Biochemist: The target is a HicA family toxin from a type II toxin-antitoxin system of Synergistota, possibly one domain of it: MSPTLPRLTGAEMIAFLKRCGFRRTRQRGSHVVMENDDGRVTVVPLHEGKTLGTGILKTILKSAGIAEDELRR
The binder to be improved is a nanobody, numbered straight along its chain: QVQLVESGGGSVQAGGSLRLSCVASGDDFVIFEAGWFRQAPGKEREGVAALDRSEAKTYYADSVKGRFTVSLDNAKNTVYLQMNSLKPEDTALYYCAAKVVDLDSDDFLELDVYWGQGTQVTVSA

A model of the two together, with the target as the first chain:
Amino acid sequence: MSPTLPRLTGAEMIAFLKRCGFRRTRQRGSHVVMENDDGRVTVVPLHEGKTLGTGILKTILKSAGIAEDELRR
Amino acid sequence: QVQLVESGGGSVQAGGSLRLSCVASGDDFVIFEAGWFRQAPGKEREGVAALDRSEAKTYYADSVKGRFTVSLDNAKNTVYLQMNSLKPEDTALYYCAAKVVDLDSDDFLELDVYWGQGTQVTVSA
């Protein structure tokens, strides 16, 4: 049984990724491309007021190389 | 949709070098994984070298470690394979493959896989 993941909007996820060393490098419509200096990349859907689904949130973190428990700090 | 076009194949003597290029073109995509595969006559296709941006790692078949280097130029959407110290056993049709995200999708991050047509590498003794 895994701990419950926090509910984040796309904007909150982008802010979190910035704290992890990612920067916004490109945006196409609602999709924001985030990259870090190690060459890692992830894409965040940015929709006004909407929280990210758990599946999308896990995919964003996996692509960024970030463990899920980092969100709980 | 994304198109992959390989170049840089050809004939070279054993001990020589070649650099393969794979240019990805299309509308609004991001490469997440890319790699090179090869197939010699009468053999199954095998993975040669790959890079995975989410792991920030490169991977190589044992037979090419130390001789081949895979890299990605993000600005040009171009994947390279530098092949040094070539051996006749490296003779094969080399394919580029990439896993990408289509930035026009509003759903989940789903990786679409694309393949090039292949470029021939022939290494003579």
């Amino acid at each position: 049984m895994s701990p419950t993941l926090p509910r984040l909007t796309g904007a909150e996820m982008i802010a979190f990724l910035k704290r992890c060393g990612f920067r916004r490098t490109r945006q196409r419509g609602s999709h924001v491309v985030m990259e870090n200096d190690d060459g890692r990349v992830t894409v965040v859907p940015l929709h006004e007021g909407k929280t990210l689904g758990t599946g999308i949130l896990k995919t964003i973190l996996k692509s960024a190389g970030i463990a899920e428990d980092e969100l709980r700090r | 949709q994304v198109q992959l076009v390989e170049s840089g194949g050809g004939s070279v003597q054993a001990g020589g070098s070649l650099r393969l290029s794979c240019v990805a073109s299309g509308d609004d995509f991001v490469i997440f994984e890319a790699g090179w595969f090869r197939q010699a006559p009468g053999k199954e296709r095998e993975g040669v070298a790959a890079l995975d941006r989410s792991e920030a790692k490169t991977y190589y078949a044992d037979s090419v470690k130390g001789r081949f280097t895979v890299s990605l130029d993000n600005a040009k959407n171009t994947v390279y394979l530098q092949m040094n110290s070539l051996k006749p056993e490296d003779t094969a049709l080399y394919y580029c493959a990439a896993k990408v995200v289509d930035l026009d999708s509003d759903d989940f991050l789903e990786l679409d896989v694309y393949w090039g047509q292949g470029t021939q590498v022939t290494v003579s003794a």
Every structure and every change in binding discussed here is computed, not measured at the bench. Take Phe32 to Gln, in CDR1. True or false: this variant binds the target less tightly than the parent sequence does?

Structural biologist: False; it is predicted to bind much more tightly. Phe32 packs on the target's Val41, Thr42, Val43 and Ser63. Gln32 keeps only the Ser63 packing, but its side chain hydrogen-bonds to the backbone of Val41 and Ser63. The likely reason is that a polar side chain can satisfy exposed backbone groups that a phenyl ring cannot. Gln32 joins the parent sequence.

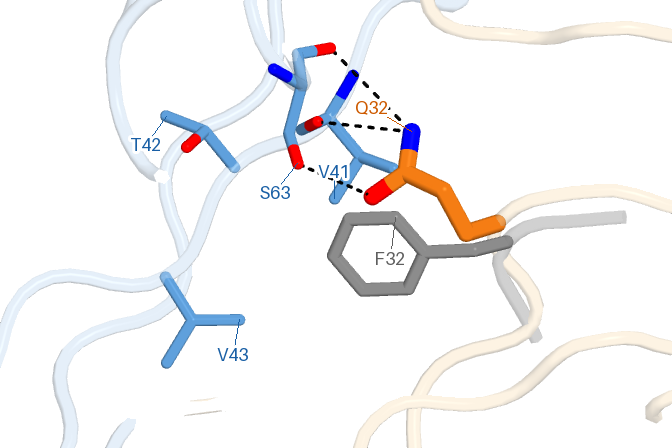
Phe32 to Gln, with the old side chain in gray, the new one in orange and the target's Val41, Thr42, Val43 and Ser63 in blue. In every panel, a dashed line is a polar contact in that particular model; the text counts only contacts that most of the models share.

Biochemist: Now two substitutions together in CDR3, Ser105 to Asp and Asp112 to Tyr. True or false: relative to the parent sequence, they would favor binding to the target?

Structural biologist: True; the predicted gain is clear, though not as emphatic as "much tighter". The contacts don't explain it. Residue 105 sits at the edge of the target's His31 before and after, and residue 112 has no lasting contact in either form. Elsewhere, the binder's Leu109 packs on Thr59 again, while Val101 loses its packing on Val43. The two changes can't be separated, so both enter the parent sequence.

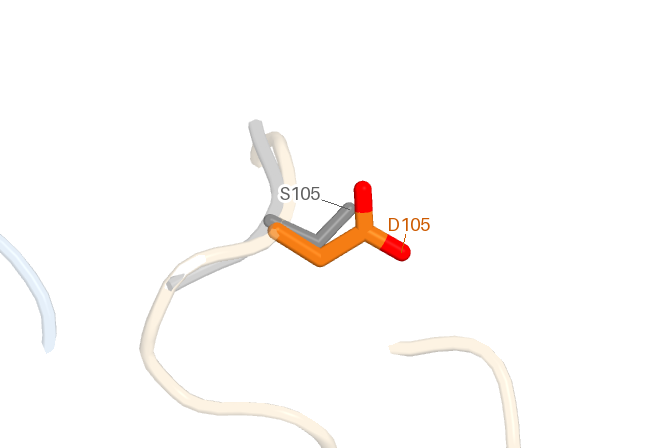
Ser105 to Asp, with no target residue close enough to be drawn.

Biochemist: Next, Gln32 to Ile in CDR1 with Leu109 to Thr in CDR3. Is it true that this pair would leave binding to the target unaffected?

Structural biologist: No, binding is predicted to drop sharply. Ile32 loses both hydrogen bonds to the target backbone and merely grazes Val41. Leu109 had packed on Val43, Pro45 and Thr59; Thr109 touches Gly55 and Ile56 instead. Ile cannot replace the side-chain hydrogen bonds of Gln, which may account for part of the loss, but the pair doesn't show how much belongs to each position. The parent sequence stays as it was.

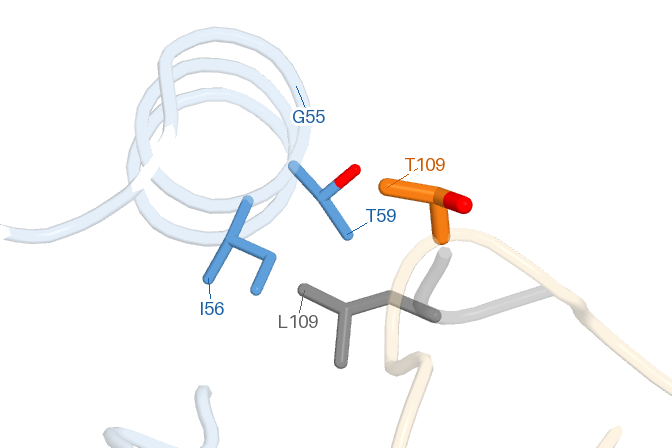
Leu109 to Thr, with the old binder laid onto the new pose and the target's Gly55, Ile56 and Thr59 drawn.

Biochemist: Asp106 to Phe, also in CDR3. Could it cost the binder some of its grip on the target?

Structural biologist: Yes, the predicted grip loosens a great deal. Asp106 lies only at the margin of the interface, near the target's His31, so there is little contact to lose. With Phe106, the model no longer settles on a trustworthy way for the two proteins to dock. A bulky, greasy ring in place of a small charged group may disturb the loop, but that is a guess. Asp106 is retained.

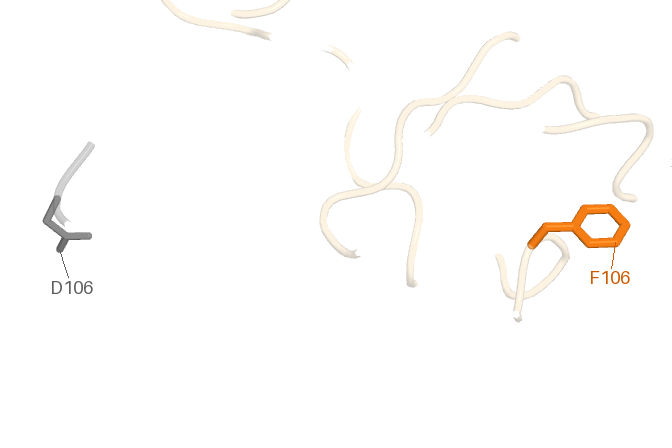
Asp106 to Phe, with the variant laid onto the earlier design's pose and no target residue close enough to be drawn.

Biochemist: Ser54 to Ile in CDR2, together with Asp107 to Trp in CDR3. How would they change the binder's engagement with the target?

Structural biologist: They weaken it severely, by prediction. In the parent sequence, Ser54 packs on the target's Ser63 and its backbone hydrogen-bonds to Arg40. Asp107 hydrogen-bonds to His31 and His47 and packs on Pro45. The variant has no reliable predicted pose, so its new contacts can't be read. Trp removes the acidic group at 107, a plausible contributor, while Ile54 adds bulk at a small residue's place. Neither can be singled out, and neither is kept.

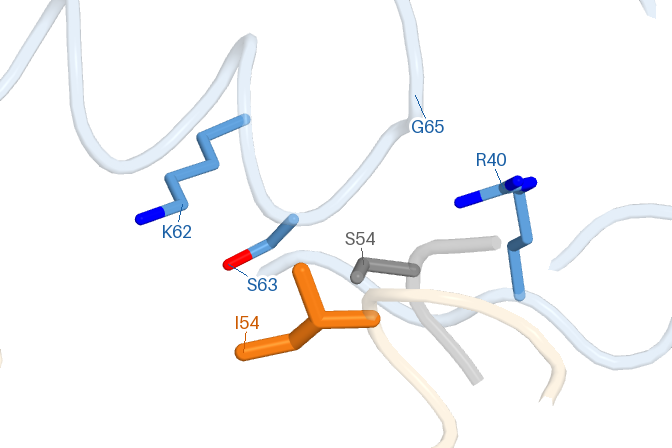
Ser54 to Ile, with the target's Arg40, Lys62, Ser63 and Gly65 drawn.

Biochemist: Two CDR1 substitutions, Asp28 to Pro and Val30 to Trp. True or false: the variant binds the target less tightly than the parent sequence does?

Structural biologist: True; it is predicted to bind far less tightly. Asp28 forms a salt bridge with the target's Arg28 and packs against it, and Val30 packs on Val33 and Val41. The variant's placement on the target is too uncertain to interpret. Pro has no charge with which to replace the salt bridge, so that loss probably matters, but Trp30 may be equally to blame. Asp28 and Val30 remain.

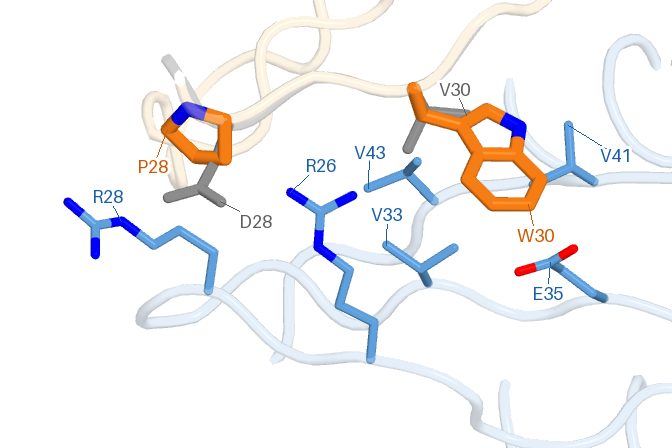
Asp28 to Pro and Val30 to Trp, with the variant laid onto the earlier design's pose and the target's Arg26, Arg28, Val33, Glu35, Val41 and Val43 drawn.

Biochemist: Val101 to Met and Asp107 to Leu, both in CDR3. True or false: relative to the parent sequence, they would favor binding to the target?

Structural biologist: False; they are predicted to disfavor it strongly. Val101 lies just within reach of the target's Val43, whereas Asp107 is well engaged, with hydrogen bonds to His31 and His47 and packing on Pro45. No dependable pose emerges for the variant. Leu107 cannot make those side-chain hydrogen bonds, which is a reasonable suspicion rather than proof, since Met101 changes at the same time. The parent sequence is unchanged.

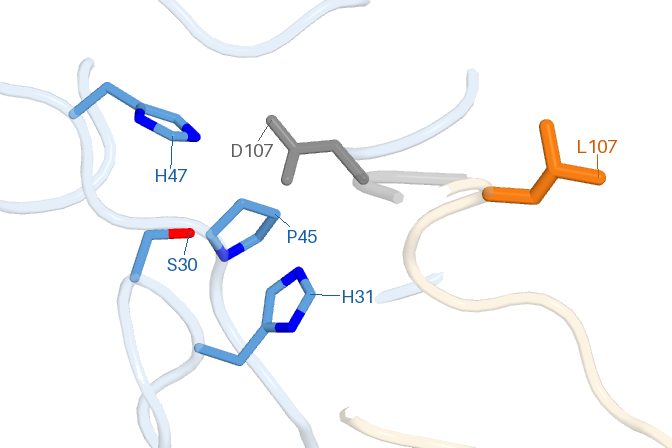
Asp107 to Leu, with the variant laid onto the earlier design's pose and the target's Ser30, His31, Pro45 and His47 drawn.

Biochemist: Phe29 to Asp, in CDR1. Is it true that this would leave binding to the target unaffected?

Structural biologist: No, binding is predicted to fall steeply, and the contacts don't say why. The backbone of residue 29 hydrogen-bonds to the target's Arg26 with either side chain, and the backbone of the binder's Asp27 even gains a bond to the same arginine. What disappears is a large aromatic side chain, so its role may lie in supporting the loop rather than touching the target. Phe29 stays.

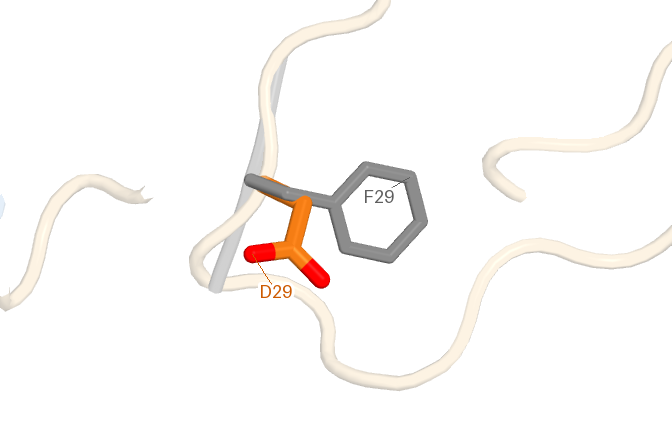
Phe29 to Asp, with no target residue close enough to be drawn.

Biochemist: Ser54 to Trp in CDR2, plus Asp105 back to Ser in CDR3. Could this pair cost the binder some of its grip on the target?

Structural biologist: Yes, a large share of it, according to the prediction. Ser54 again stands to lose its packing on Ser63 and its backbone hydrogen bond to Arg40, while Asp105 has only a marginal approach to His31. The variant can't be placed with confidence. Trp is far larger than Ser, so crowding at 54 is a fair inference, though the reversal at 105 could contribute. Ser54 and Asp105 are both kept.

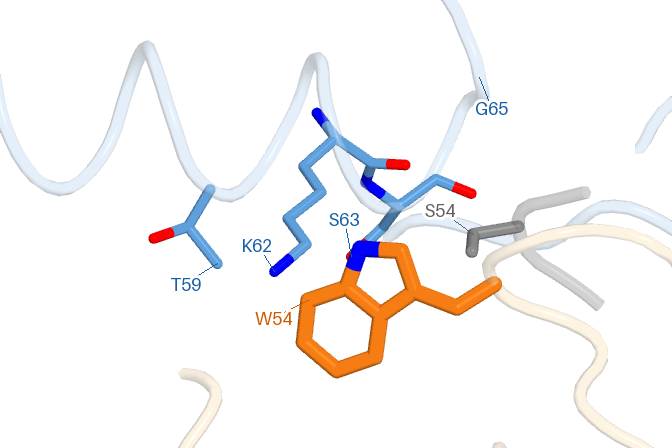
Ser54 to Trp, with the target's Thr59, Lys62, Ser63 and Gly65 drawn.

Biochemist: Arg53 to Trp in CDR2 and Asp107 to Thr in CDR3. How would they change the binder's engagement with the target?

Structural biologist: They are predicted to weaken it greatly. Arg53 is a busy residue: it forms a salt bridge with the target's Glu35, hydrogen-bonds to the backbone of Gly39 and packs on Val41. Asp107 has its bonds to His31 and His47. The model gives no firm pose for the variant. Both substitutions remove a charge that is in use, a likely but unseparated cause. The parent sequence keeps Arg53 and Asp107.

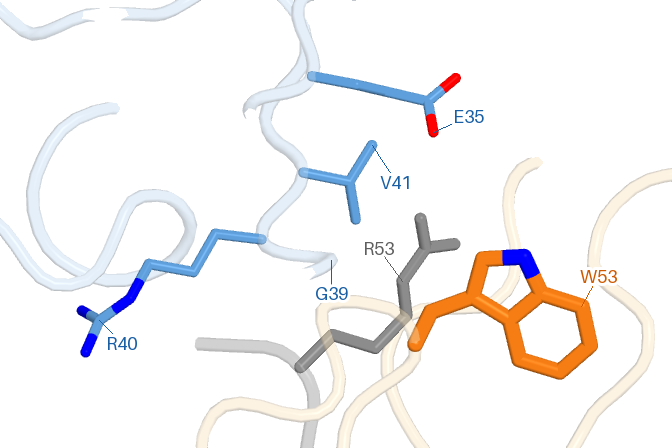
Arg53 to Trp, with the variant laid onto the earlier design's pose and the target's Glu35, Gly39, Arg40 and Val41 drawn.

Biochemist: Gln32 back to Phe in CDR1, with Leu109 to Tyr in CDR3. True or false: this variant binds the target less tightly than the parent sequence does?

Structural biologist: True; the predicted loss is large. Phe32 packs on Val41, Val43 and Ser63 but gives up Gln32's hydrogen bonds to the target backbone. Tyr109 still packs on Val43 and Thr59, yet loses Pro45. Losing the polar side chain at 32 fits the decline, although Tyr109 may share in it. Gln32 and Leu109 are retained.

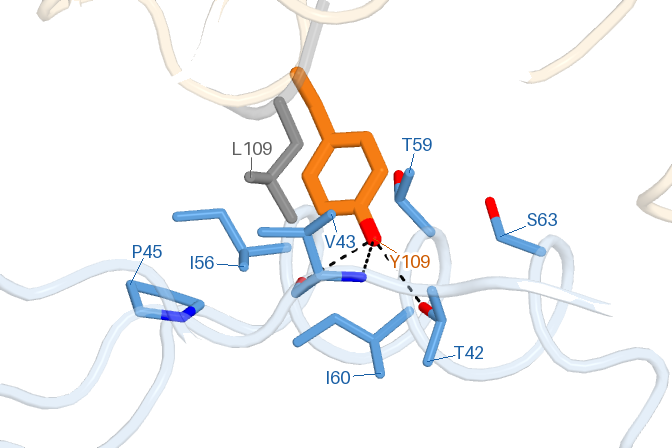
Leu109 to Tyr, with the target's Thr42, Val43, Pro45, Ile56, Thr59, Ile60 and Ser63 drawn.

Biochemist: Asp107 to Asn by itself, in CDR3. True or false: relative to the parent sequence, it would favor binding to the target?

Structural biologist: False; it is predicted to disfavor binding heavily. Asn107 keeps no steady contact, so the hydrogen bonds to His31 and His47 and the packing on Pro45 all vanish. The binder's Phe108 picks up His31 and Pro45, while Gln32 loses its packing on Ser63 and Leu109 its packing on Pro45. Asn is close to Asp in size but uncharged, which suggests that the negative charge matters here. Asp107 stays.

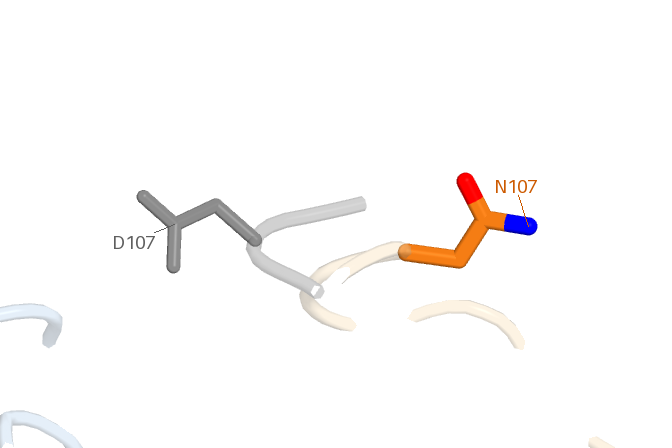
Asp107 to Asn, with the old binder laid onto the new pose and no target residue close enough to be drawn.

Biochemist: Phe29 to Ser and Val30 to Pro, neighbors in CDR1. Is it true that they would leave binding to the target unaffected?

Structural biologist: No, binding is predicted to drop substantially, with no credible pose for the variant. In the parent sequence, the backbone of Phe29 bonds to the target's Arg26, and Val30 packs on Val33 and Val41. Ser and Pro replace an aromatic side chain and a branched one in adjacent positions, and Pro also restricts the backbone. Any of this could be responsible. The parent sequence carries on unaltered.

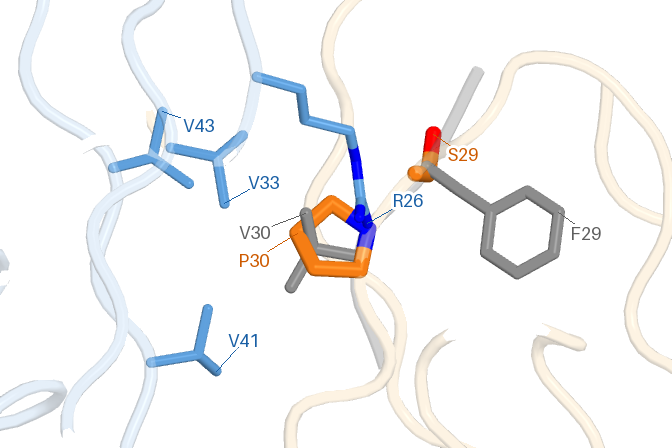
Phe29 to Ser and Val30 to Pro, with the target's Arg26, Val33, Val41 and Val43 drawn.

Biochemist: Leu109 to Arg alone, in CDR3. Could it cost the binder some of its grip on the target?

Structural biologist: Yes, the predicted grip loosens, plainly but not drastically. Leu109 packs on Val43, Pro45 and Thr59; Arg109 keeps Thr59 and shifts to Gly55 and Ile56. Phe108 gains Val43 and Pro45, but Gln32 loses its hydrogen bond and packing at Ser63. A charged side chain is probably a poorer match than Leu for this largely apolar patch. Leu109 is kept.

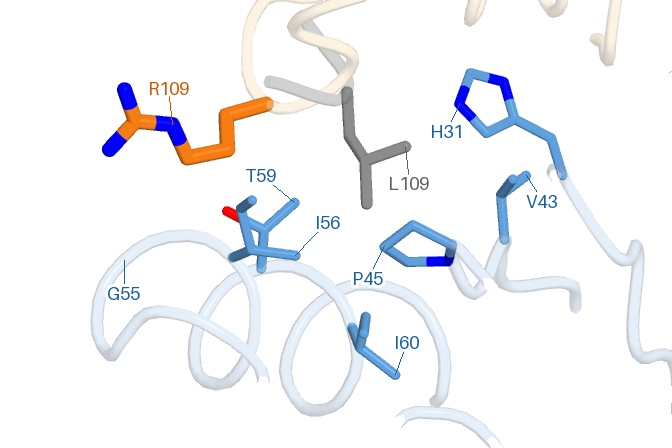
Leu109 to Arg, with the target's His31, Val43, Pro45, Gly55, Ile56, Thr59 and Ile60 drawn.

Biochemist: Asp52 to Ile in CDR2 and Val113 to Asp in CDR3. How would they change the binder's engagement with the target?

Structural biologist: They are predicted to strengthen it clearly, for reasons the contacts don't reveal. Neither position has a steady target contact before or after, and Gln32 actually loses its hydrogen bond and packing at Ser63, keeping its bond to the Val41 backbone. Any benefit may be indirect, and the pair leaves its source open. Ile52 and Asp113 both enter the parent sequence.

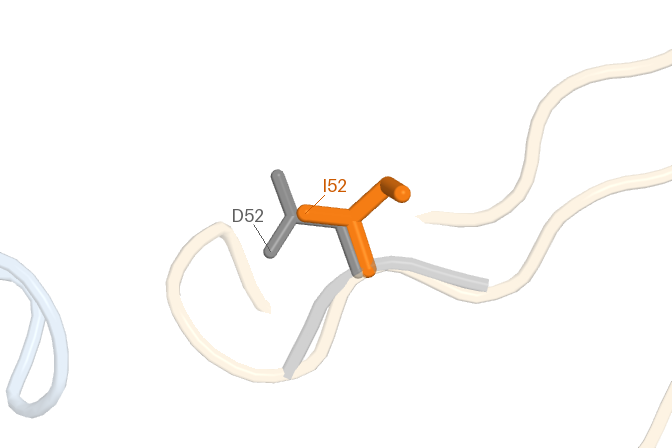
Asp52 to Ile, with no target residue close enough to be drawn.

Biochemist: Gln32 to Glu, a single substitution in CDR1. True or false: this variant binds the target less tightly than the parent sequence does?

Structural biologist: True; it is predicted to bind much less tightly. Gln32 hydrogen-bonds to the backbone of the target's Val41. Glu32 yields no pose that can be trusted, so the fate of that bond is unknown. The two side chains are nearly the same size, so the added negative charge is the likely problem. Gln32 remains.

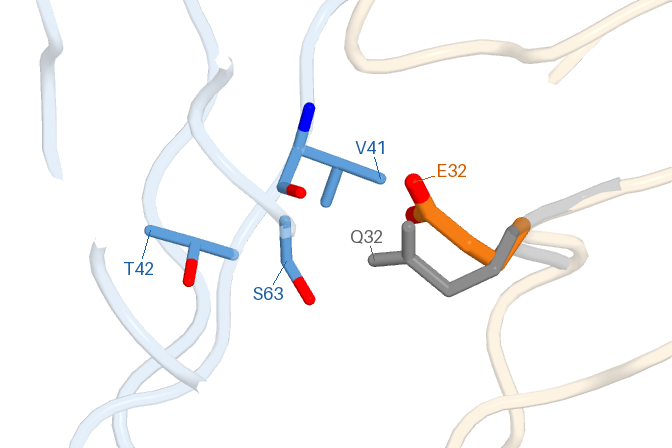
Gln32 to Glu, with the variant laid onto the earlier design's pose and the target's Val41, Thr42 and Ser63 drawn.

Biochemist: Asp28 to Glu in CDR1, with Leu103 to Gln in CDR3. True or false: relative to the parent sequence, they would favor binding to the target?

Structural biologist: False; a large loss is predicted. Glu28 preserves both the salt bridge and the packing with the target's Arg28. Gln103, however, loses everything Leu103 had: packing on Arg28, Val33 and Val43, and a backbone hydrogen bond to His31. Contacts made by Glu55 and Asp107 fade as well. Replacing an apolar side chain with a polar one at 103 looks the likelier cause, though Glu28 isn't cleared. Neither substitution is kept.

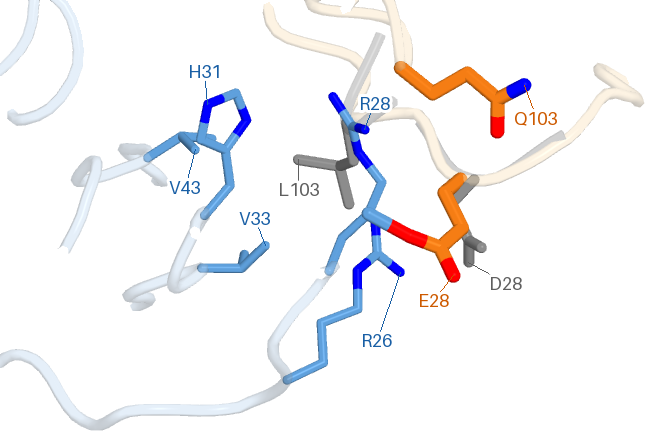
Asp28 to Glu and Leu103 to Gln, with the target's Arg26, Arg28, His31, Val33 and Val43 drawn.

Biochemist: Val30 to Asp in CDR1 and Leu103 to Asp in CDR3. Is it true that they would leave binding to the target unaffected?

Structural biologist: No, binding is predicted to plummet, and the variant has no well-defined pose. Val30 packs on Val33, Val41 and Val43, and Leu103 on Arg28, Val33 and Val43. Placing two negative charges against those valines probably wastes apolar surface, though the shares of the two are unknown. The parent sequence keeps Val30 and Leu103.

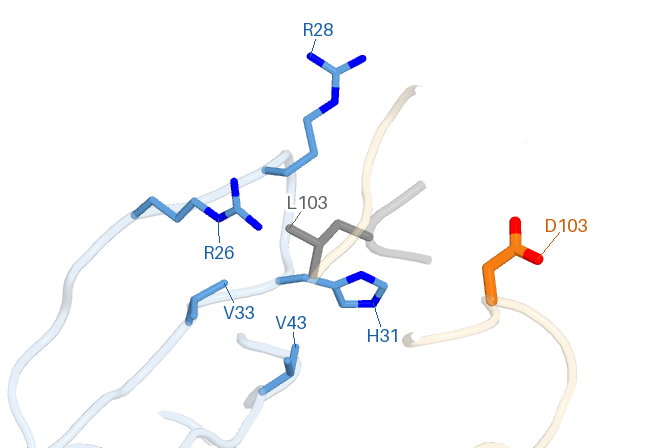
Leu103 to Asp, with the variant laid onto the earlier design's pose and the target's Arg26, Arg28, His31, Val33 and Val43 drawn.

Biochemist: Which sequence comes out best overall, then?

Structural biologist: The one carrying Gln32, Ile52, Asp105, Tyr112 and Asp113, predicted to bind far better than the starting nanobody: QVQLVESGGGSVQAGGSLRLSCVASGDDFVIQEAGWFRQAPGKEREGVAALIRSEAKTYYADSVKGRFTVSLDNAKNTVYLQMNSLKPEDTALYYCAAKVVDLDDDDFLELYDYWGQGTQVTVSA

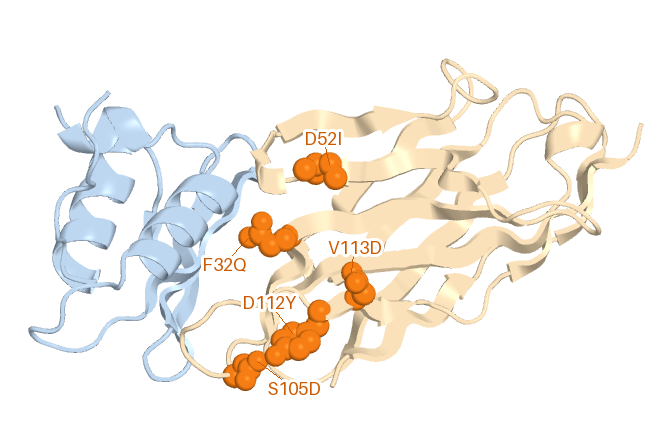
The whole final complex, with the target in pale blue, the binder in pale orange and the side chains that differ from the start as orange spheres.

Biochemist: What does this target want from a binder?

Structural biologist: The predictions favor an apolar center with polar and charged contacts placed around it. Val30 and Leu103 cover the target's valines, and every polar, charged, bulky or proline replacement tried there coincides with a large loss, though always alongside a second change. Leu109 suits its mostly apolar patch; Arg alone is worse there, and Thr and Tyr fare badly in pairs.

Position 32 calls for a neutral polar side chain that can reach the target backbone. Gln beats Phe on its own, Glu alone is much worse, and Ile does poorly in a pair. Position 107 calls for Asp near His31 and His47: even Asn fails in the prediction.

Asp28 and Arg53 supply charges that pair with the target's Arg28 and Glu35, so keeping them is the cautious choice, though neither was tested alone. Ser54 is best left small, with the same reservation. Phe29 and Asp106 also deserve to stay, even though their contacts don't explain why. The gains that came with residues 52, 105, 112 and 113 show that positions with little or no contact can matter, but not which substitution in each pair helps.